# Shaping a minibinder against a bacterial DUF5678 protein

The target, a bacterial DUF5678 domain-containing protein: MAKEVERITVPQIDWDEFVEKAKAIYEQLKPQLLPQYKGWMIAIEPESGDYALGRTTTQARLALQQRHPGKVFFIMRVGYKAAGKL

The starting design, a helical minibinder of 94 residues: MSREERLEALFVNALSLYLDPDGSPSYEEAWSMIARFLRRLGASPSFIARVREVLRRLFRERRSREEIARSIFRLFREHGQYDNVAYFLVLLLQ

Folding the sequences together gives this model.
Amino acid sequence: MAKEVERITVPQIDWDEFVEKAKAIYEQLKPQLLPQYKGWMIAIEPESGDYALGRTTTQARLALQQRHPGKVFFIMRVGYKAAGKL
Amino acid sequence: MSREERLEALFVNALSLYLDPDGSPSYEEAWSMIARFLRRLGASPSFIARVREVLRRLFRERRSREEIARSIFRLFREHGQYDNVAYFLVLLLQ
């Protein structure tokens, strides 16, 4: 292979704060989202409070990425508990 | 909850959503994504091969997406790749 693999720089993210902020934003949005968007994916940018919806994880993520390039998003299914004990 | 437990929860949540039946990727689609991220992380060829082997087996066995995500997370821990968990998570969530 002619090119070196370029290692990404990991942002210094406080993951507890990231999740807490995202969950607070989701709770504020939830009354507007249910029941019509139950089962949709939501991507949340916790610093701005912006979000995007999609039928798939990729759709929601890319819609929000266009508005917030380089940011990291919290992603979950509307109306369901997140996997992994979040 | 410890930082490690939080990272595991986020990893399992994020990866299981990508593997969710709603957009139900084939083994080839899932492997293509995972391999691309592993190469971007600078993962060794031996670790990449191990992840492929496990992923292929779990798809063949028709395991749930959450089970697959947990198994991949365990591979990162067991093969000295724990430092790369946060990098992989960032790639999934950007």
């Amino acid at each position: 292979m002619a090119k070196e693999v370029e290692r990404i720089t990991v942002p210094q993210i406080d993951w507890d704060e990231f999740v807490e902020k995202a969950k607070a934003i989701y709770e504020q949005l939830k009354p507007q989202l249910l029941p019509q968007y139950k089962g949709w994916m939501i991507a949340i940018e916790p610093e701005s409070g912006d979000y995007a919806l999609g039928r798939t994880t990729t759709q929601a993520r890319l819609a929000l990425q266009q508005r917030h390039p380089g940011k990291v998003f919290f992603i979950m299914r509307v109306g369901y508990k997140a996997a992994g004990k979040l | 909850m410890s930082r490690e437990e939080r990272l595991e929860a986020l990893f399992v949540n994020a990866l299981s959503l990508y593997l969710d039946p709603d957009g139900s990727p084939s083994y080839e689609e899932a492997w293509s994504m995972i391999a691309r991220f592993l190469r971007r992380l600078g993962a060794s060829p031996s670790f990449i091969a191990r992840v492929r082997e496990v992923l292929r087996r779990l798809f063949r066995e028709r395991r749930s997406r959450e089970e697959i995500a947990r198994s991949i997370f365990r591979l990162f821990r067991e093969h000295g790749q724990y430092d790369n968990v946060a990098y992989f998570l960032v790639l999934l969530l950007q």

The site on the target includes a helix carrying Trp15, Phe18 and Val19, a strand running from Phe74 to Met76, and a more polar helical surface around Arg61. Loops near both ends of the target chain border it. The binder approaches mainly with helices 1 and 5.

All structures and outcomes here come from computational prediction and assessment of the interface, not from measurement. Every mutation is in the binder, and each mutant is built on the running best and compared with it.

## Helix 5 and the ends of the chain

What does alanine in place of Asn84 do? The asparagine, in helix 5, hydrogen-bonds to the target's Arg7. The predicted stability of the complex is essentially unchanged, so the starting design remains the running best. Ala84 rests against the target's Val5, while the binder's Gly42 and Ser44 gain hydrogen bonds to the target's Glu6 and Glu4. These may offset the lost contacts with Arg7.

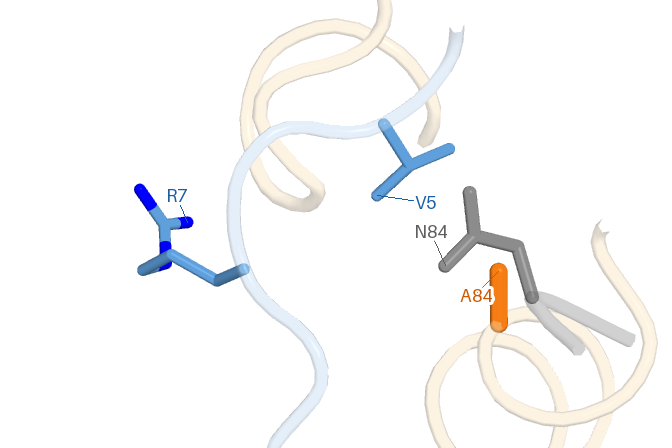
Alanine (orange) in place of Asn84 (gray), with the target's Val5 and Arg7 (blue). Each close-up shows one of several predicted models, with close polar atoms joined by dashes; the text goes by what most predictions agree on, which may be fewer bonds.

What about leucine in place of Tyr87, together with tyrosine in place of Leu92? Tyr87 lies against the target's Arg7, Ile8 and Val10, while Leu92 only grazes its Arg61. The pair is predicted to destabilize the complex greatly. No reliable bound arrangement emerges, and neither mutation can be singled out.

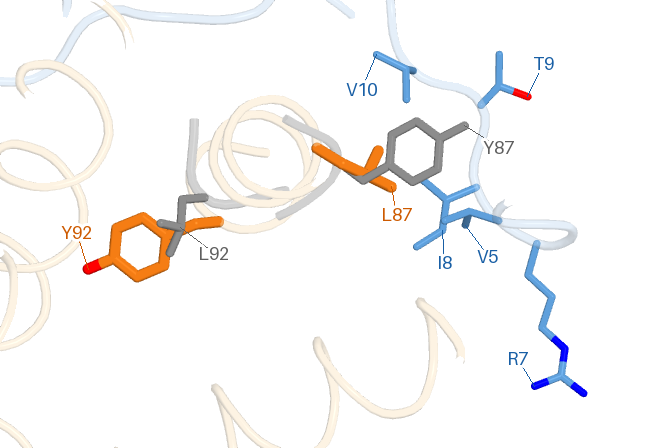
Leucine in place of Tyr87 and tyrosine in place of Leu92, with the target's Arg7, Ile8 and Val10.

How does proline in place of Met1 fare? This terminal methionine brushes the target's Asp16 and Lys85. Proline is predicted to stabilize the complex, and this mutant becomes the running best. Pro1 makes no consistent contact with the target, so the contacts leave the gain unexplained.

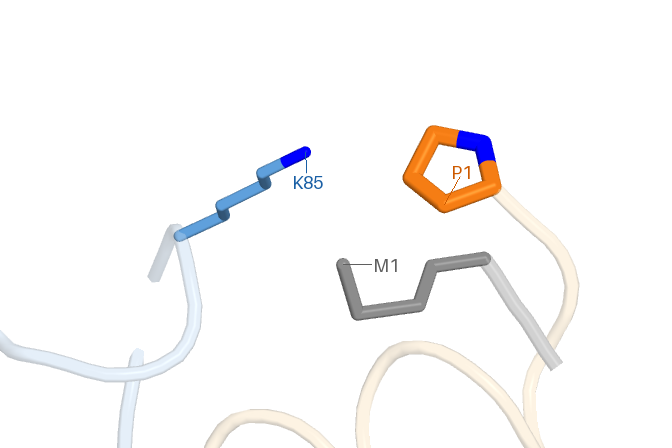
Proline in place of Met1, with the target's Lys85.

What follows from asparagine in place of Leu89 plus glutamate in place of Gln94? Leu89 meets the target's Trp15, and the backbone of the terminal Gln94 hydrogen-bonds to the target's Arg61. A large destabilization is predicted, and the binder's placement becomes uncertain. A polar group beside Trp15 could be costly, although the added charge may also matter.

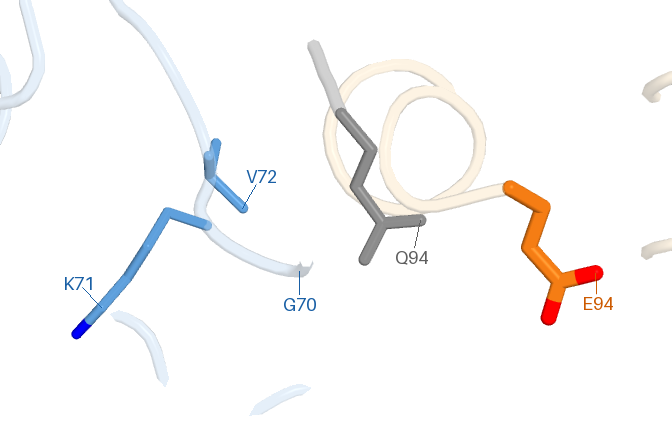
Glutamate in place of Gln94, overlaid on the earlier design's pose, with the target's Gly70, Lys71 and Val72.

## Helices 1 and 2

Does isoleucine in place of Leu10 make a difference? From helix 1, the leucine nestles among the target's Trp15, Val19, Phe74 and Leu86. The mutation is predicted to destabilize the complex severely. Ile10 loses Phe74 but keeps the other partners. Branching next to the backbone probably shortens its reach and suits the helix less well.

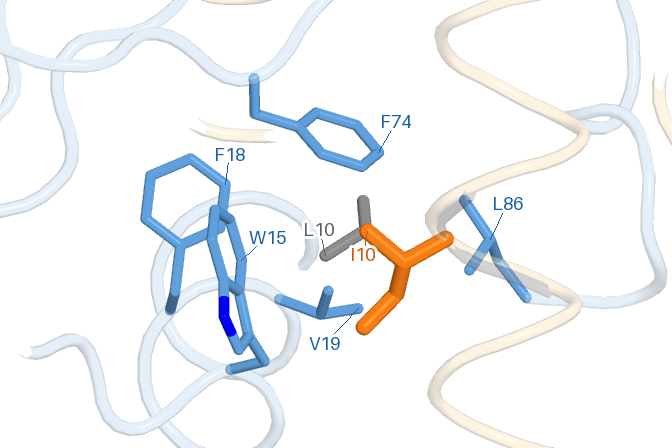
Isoleucine in place of Leu10, with the target's Trp15, Val19, Phe74 and Leu86.

And isoleucine in place of Ala9? The alanine sits against the target's Gly84 and Leu86. This mutant is predicted to destabilize the complex. Ile9 retains only Leu86, while the binder's Leu10 parts from the target's Phe74 and its Asn13 loses a hydrogen bond to the target's Ile75. The extra bulk may nudge helix 1 out of position.

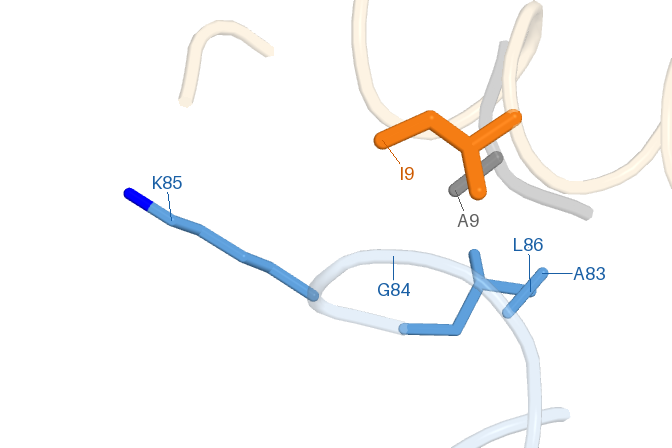
Isoleucine in place of Ala9, with the target's Ala83 through Leu86.

What happens with tyrosine in place of Leu41? This helix 2 leucine has no persistent partner on the target. The complex is predicted to be strongly destabilized, with no dependable binding geometry. Interface contacts do not explain this; the leucine may instead support the binder's own fold.

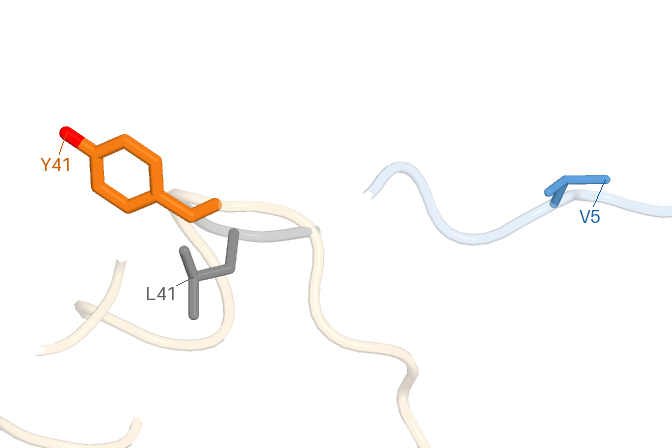
Tyrosine in place of Leu41, with the target's Val5.

## The hydrophobic patch and its surroundings

What is the effect of histidine in place of Leu93? Near the end of helix 5, this leucine touches the target's Phe18 and Val72, and its backbone hydrogen-bonds to that of the target's Phe73. Histidine is predicted to destabilize the complex greatly, leaving the pose unresolved. A polar ring is probably a poor match for these nonpolar neighbors.

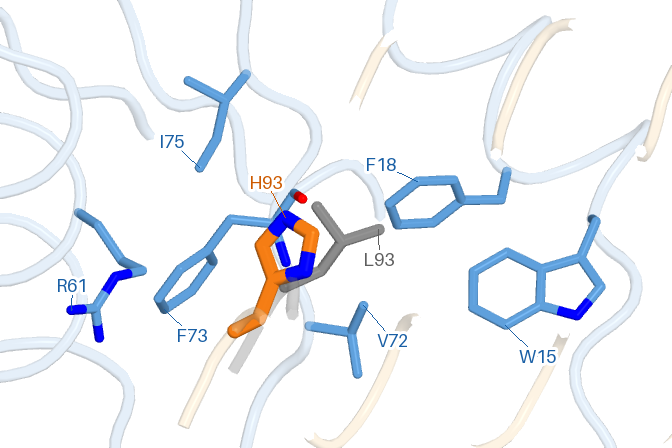
Histidine in place of Leu93, overlaid on the earlier design's pose, with the target's Phe18, Val72 and Phe73.

How does tryptophan in place of Leu93 compare, given the leucine's contacts with the target's Phe18 and Val72? It too is predicted to destabilize the complex sharply. The binder cannot be placed reliably, which suggests that hydrophobicity is not enough and that the large ring lacks room.

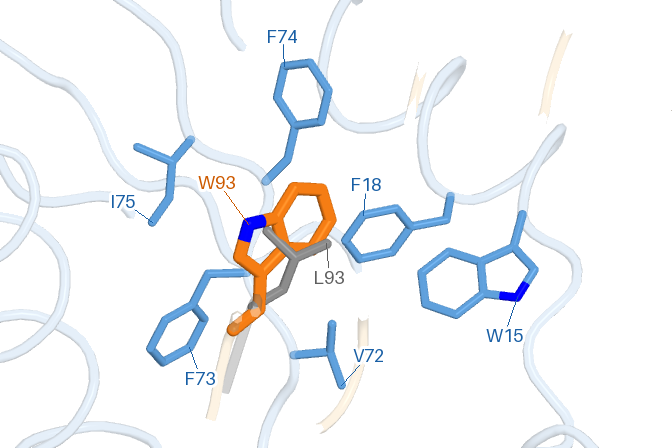
Tryptophan in place of Leu93, with the target's Trp15, Phe18 and Val72.

What does tryptophan in place of Leu10 bring? The leucine's partners are still the target's Trp15, Val19, Phe74 and Leu86. The prediction is a much less stable complex, without a well-defined pose. Tryptophan likely overfills a space that leucine fits closely.

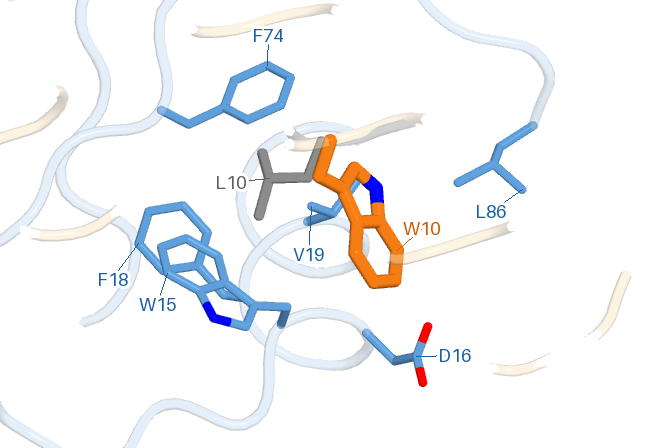
Tryptophan in place of Leu10, with the target's Trp15, Val19, Phe74 and Leu86.

What if alanine in place of Leu41 accompanies valine in place of Leu89? Leu41 makes no regular target contact, whereas Leu89 leans on the target's Trp15. Together the mutations are predicted to destabilize the complex severely, and no trustworthy pose results. Both shorten a leucine and might leave gaps, but their shares cannot be separated.

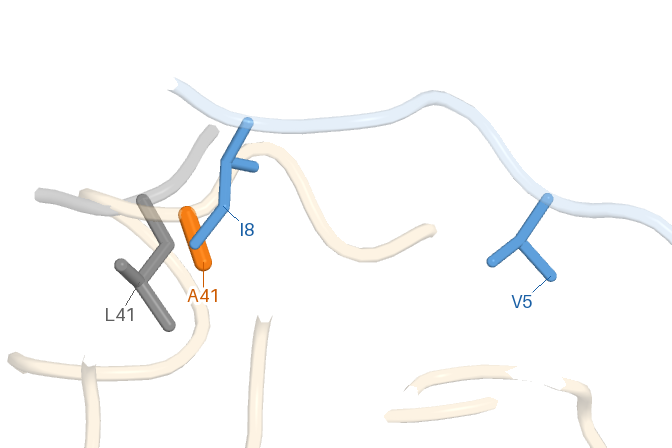
Alanine in place of Leu41, with the target's Val5 and Ile8.

How do leucine in place of Arg3 and isoleucine in place of Leu93 act together? Arg3, in helix 1, skims the target's Asp16, and Leu93 contacts its Phe18, Val72 and Phe73. Strong destabilization is predicted, with the binding geometry in doubt. Position 93 may be sensitive even to altered branching, though losing the arginine could contribute.

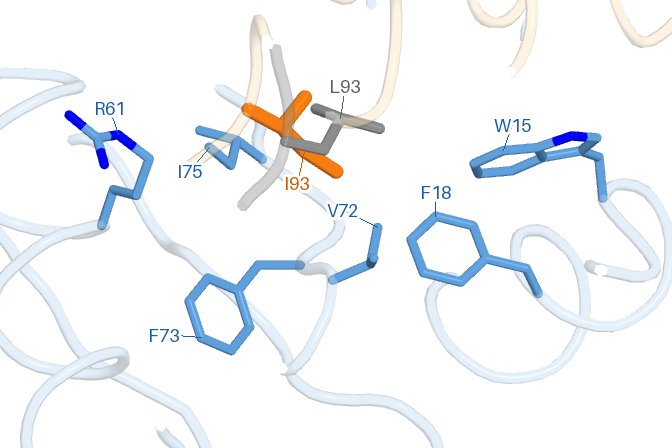
Isoleucine in place of Leu93, overlaid on the earlier design's pose, with the target's Phe18, Val72 and Phe73.

What comes of glutamine in place of Leu41 with phenylalanine in place of Tyr87? Leu41 has no steady partner across the interface, while in the running best Tyr87 touches the target's Arg7 and Pro11. This mutant is predicted to destabilize the complex greatly and has no convincing pose. That echoes the other Leu41 mutants, but the missing tyrosine hydroxyl is not tested alone.

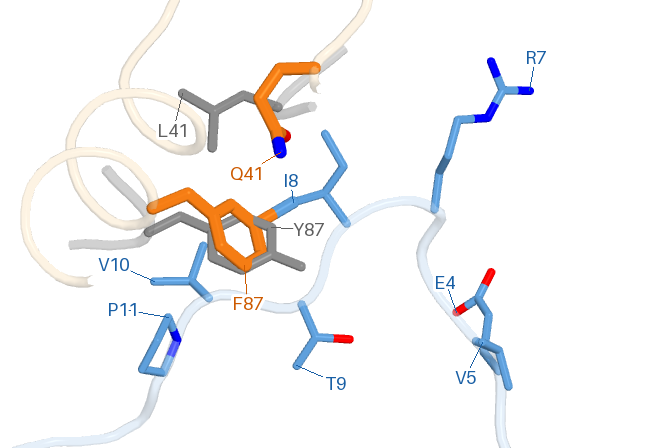
Phenylalanine in place of Tyr87 and glutamine in place of Leu41, with the target's Val5, Arg7, Ile8 and Pro11.

Where does asparagine in place of Leu93 lead? The leucine, again, fills the space by the target's Phe18 and Val72. The complex is predicted to be heavily destabilized, and the binder's position is unclear. Asparagine has roughly leucine's outline, but its amide is presumably costly to bury here.

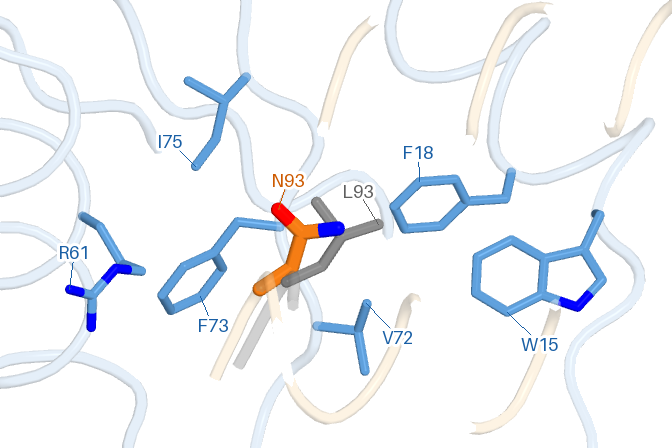
Asparagine in place of Leu93, with the target's Phe18, Val72 and Phe73.

## Along helix 1 and across the interface

What changes with glutamate in place of Tyr18? The tyrosine, late in helix 1, hydrogen-bonds to the target's Arg61. Glutamate is predicted to stabilize the complex and joins Pro1 in the running best. Glu18 forms a salt bridge with Arg61, and the binder's Leu93 gains contact with the target's Trp15. Pairing opposite charges is the likely benefit.

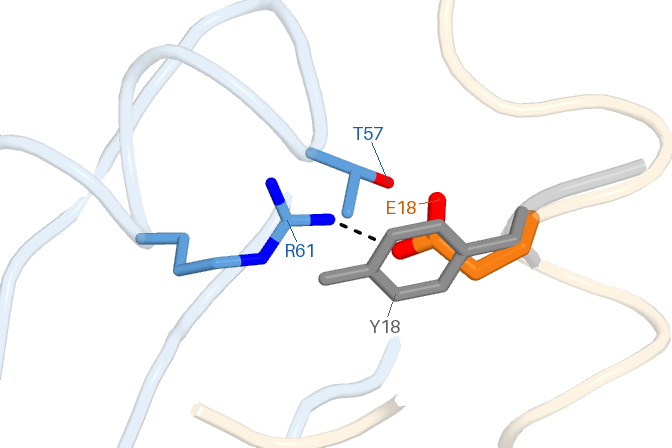
Glutamate in place of Tyr18, with the target's Thr57 and Arg61.

What about histidine in place of Asn13, combined with alanine in place of Tyr87? Asn13 hydrogen-bonds to the target's backbone at Ile75 and Ala83 and touches its Leu86; Tyr87 now meets the target's Ile8 and Val10. The pair is predicted to stabilize the complex, and both enter the running best. His13 keeps those hydrogen bonds and Leu86 while adding the target's Phe74, Met76 and Ala82. Ala87 retains only Val10. The histidine ring's broader packing may explain the gain, but neither mutation is isolated.

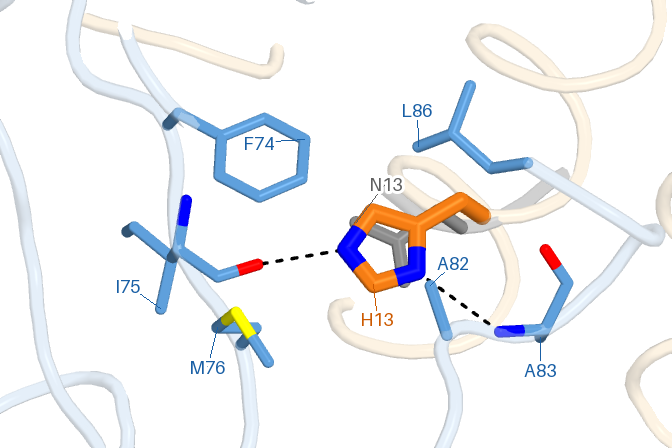
Histidine in place of Asn13, with the target's Phe74, Ile75, Met76, Ala82 and Ala83.

How does the complex respond to proline in place of Leu10? The leucine still spans the target's Trp15, Val19, Phe74 and Leu86. Proline is predicted to destabilize it greatly. Pro10 reaches only Trp15, and the binder's Ala87 and Leu93 lose the target's Val10 and Phe18, respectively. Proline is short and lacks the backbone NH used in helical hydrogen bonds, so it probably both underfills the space and distorts helix 1.

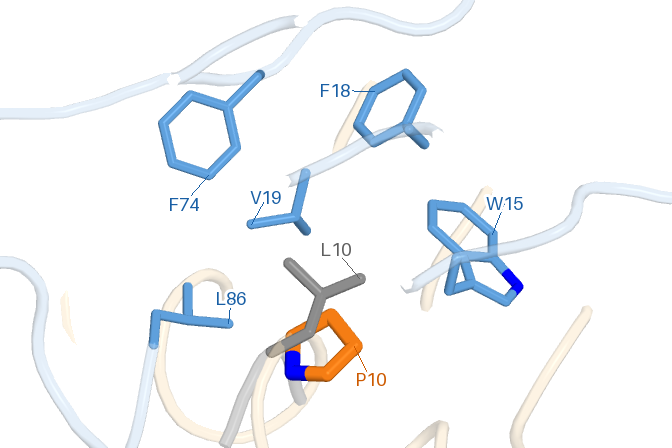
Proline in place of Leu10, with the target's Trp15, Val19, Phe74 and Leu86.

What results from isoleucine in place of Arg39 and valine in place of Leu89? Arg39, in helix 2, lightly contacts the target's Val5, and Leu89 rests on its Trp15. The combination is predicted to destabilize the complex and is not kept. Val89 still reaches Trp15, while Ile39 has no consistent partner. The binder's Arg6 gains a salt bridge to the target's Glu20 but nears the target's Lys23, and the binder's Val12 loses the target's Gly84. Charge repulsion and looser packing may contribute, with neither mutation clearly responsible.

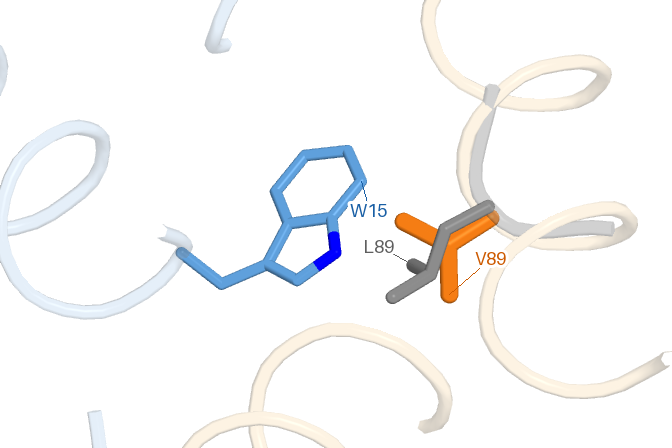
Valine in place of Leu89, with the target's Trp15.

## The whole interface

The best design overall carries proline in place of Met1, histidine in place of Asn13, glutamate in place of Tyr18 and alanine in place of Tyr87. Its complex is predicted to be far more stable than the starting one, and its interface is modelled with confidence.

Its sequence: PSREERLEALFVHALSLELDPDGSPSYEEAWSMIARFLRRLGASPSFIARVREVLRRLFRERRSREEIARSIFRLFREHGQYDNVAAFLVLLLQ

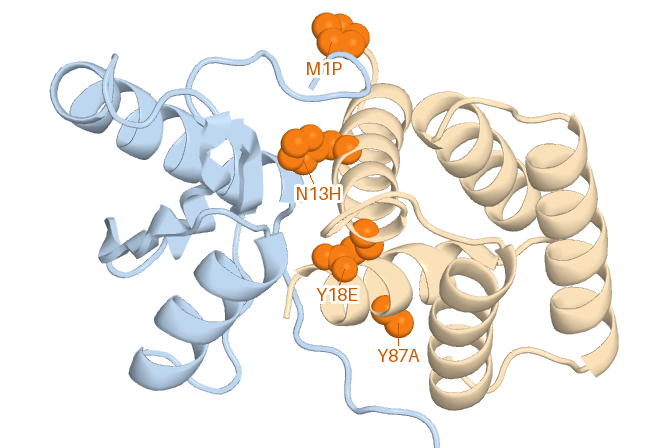
The final complex, with the target in pale blue, the binder in pale orange and the side chains that differ from the start as orange spheres.

The predictions favor a binder that covers the target's hydrophobic patch with closely fitting leucines. Binder Leu10 meets the target's Trp15, Val19, Phe74 and Leu86. Binder Leu93 meets the target's Trp15, Phe18 and Val72 and pairs its backbone with Phe73. The binder's Leu7, Leu89 and Val90 add nonpolar cover around that same tryptophan.

Around this core, they favor a small side chain at binder position 9, a negative charge at 18 facing the target's Arg61, and histidine at 13, which combines packing with hydrogen bonds to the target's backbone. That histidine is tested only alongside alanine at 87, a pairing in which the aromatic ring at 87 is dispensable.

The predictions argue against extra bulk at binder position 9, against isoleucine, tryptophan or proline at 10, and against polar or oversized side chains at 93. They also favor keeping the binder's Leu41: although its final contact is only a backbone hydrogen bond to the target's Arg7, every mutant that replaces it is predicted to destabilize the complex greatly.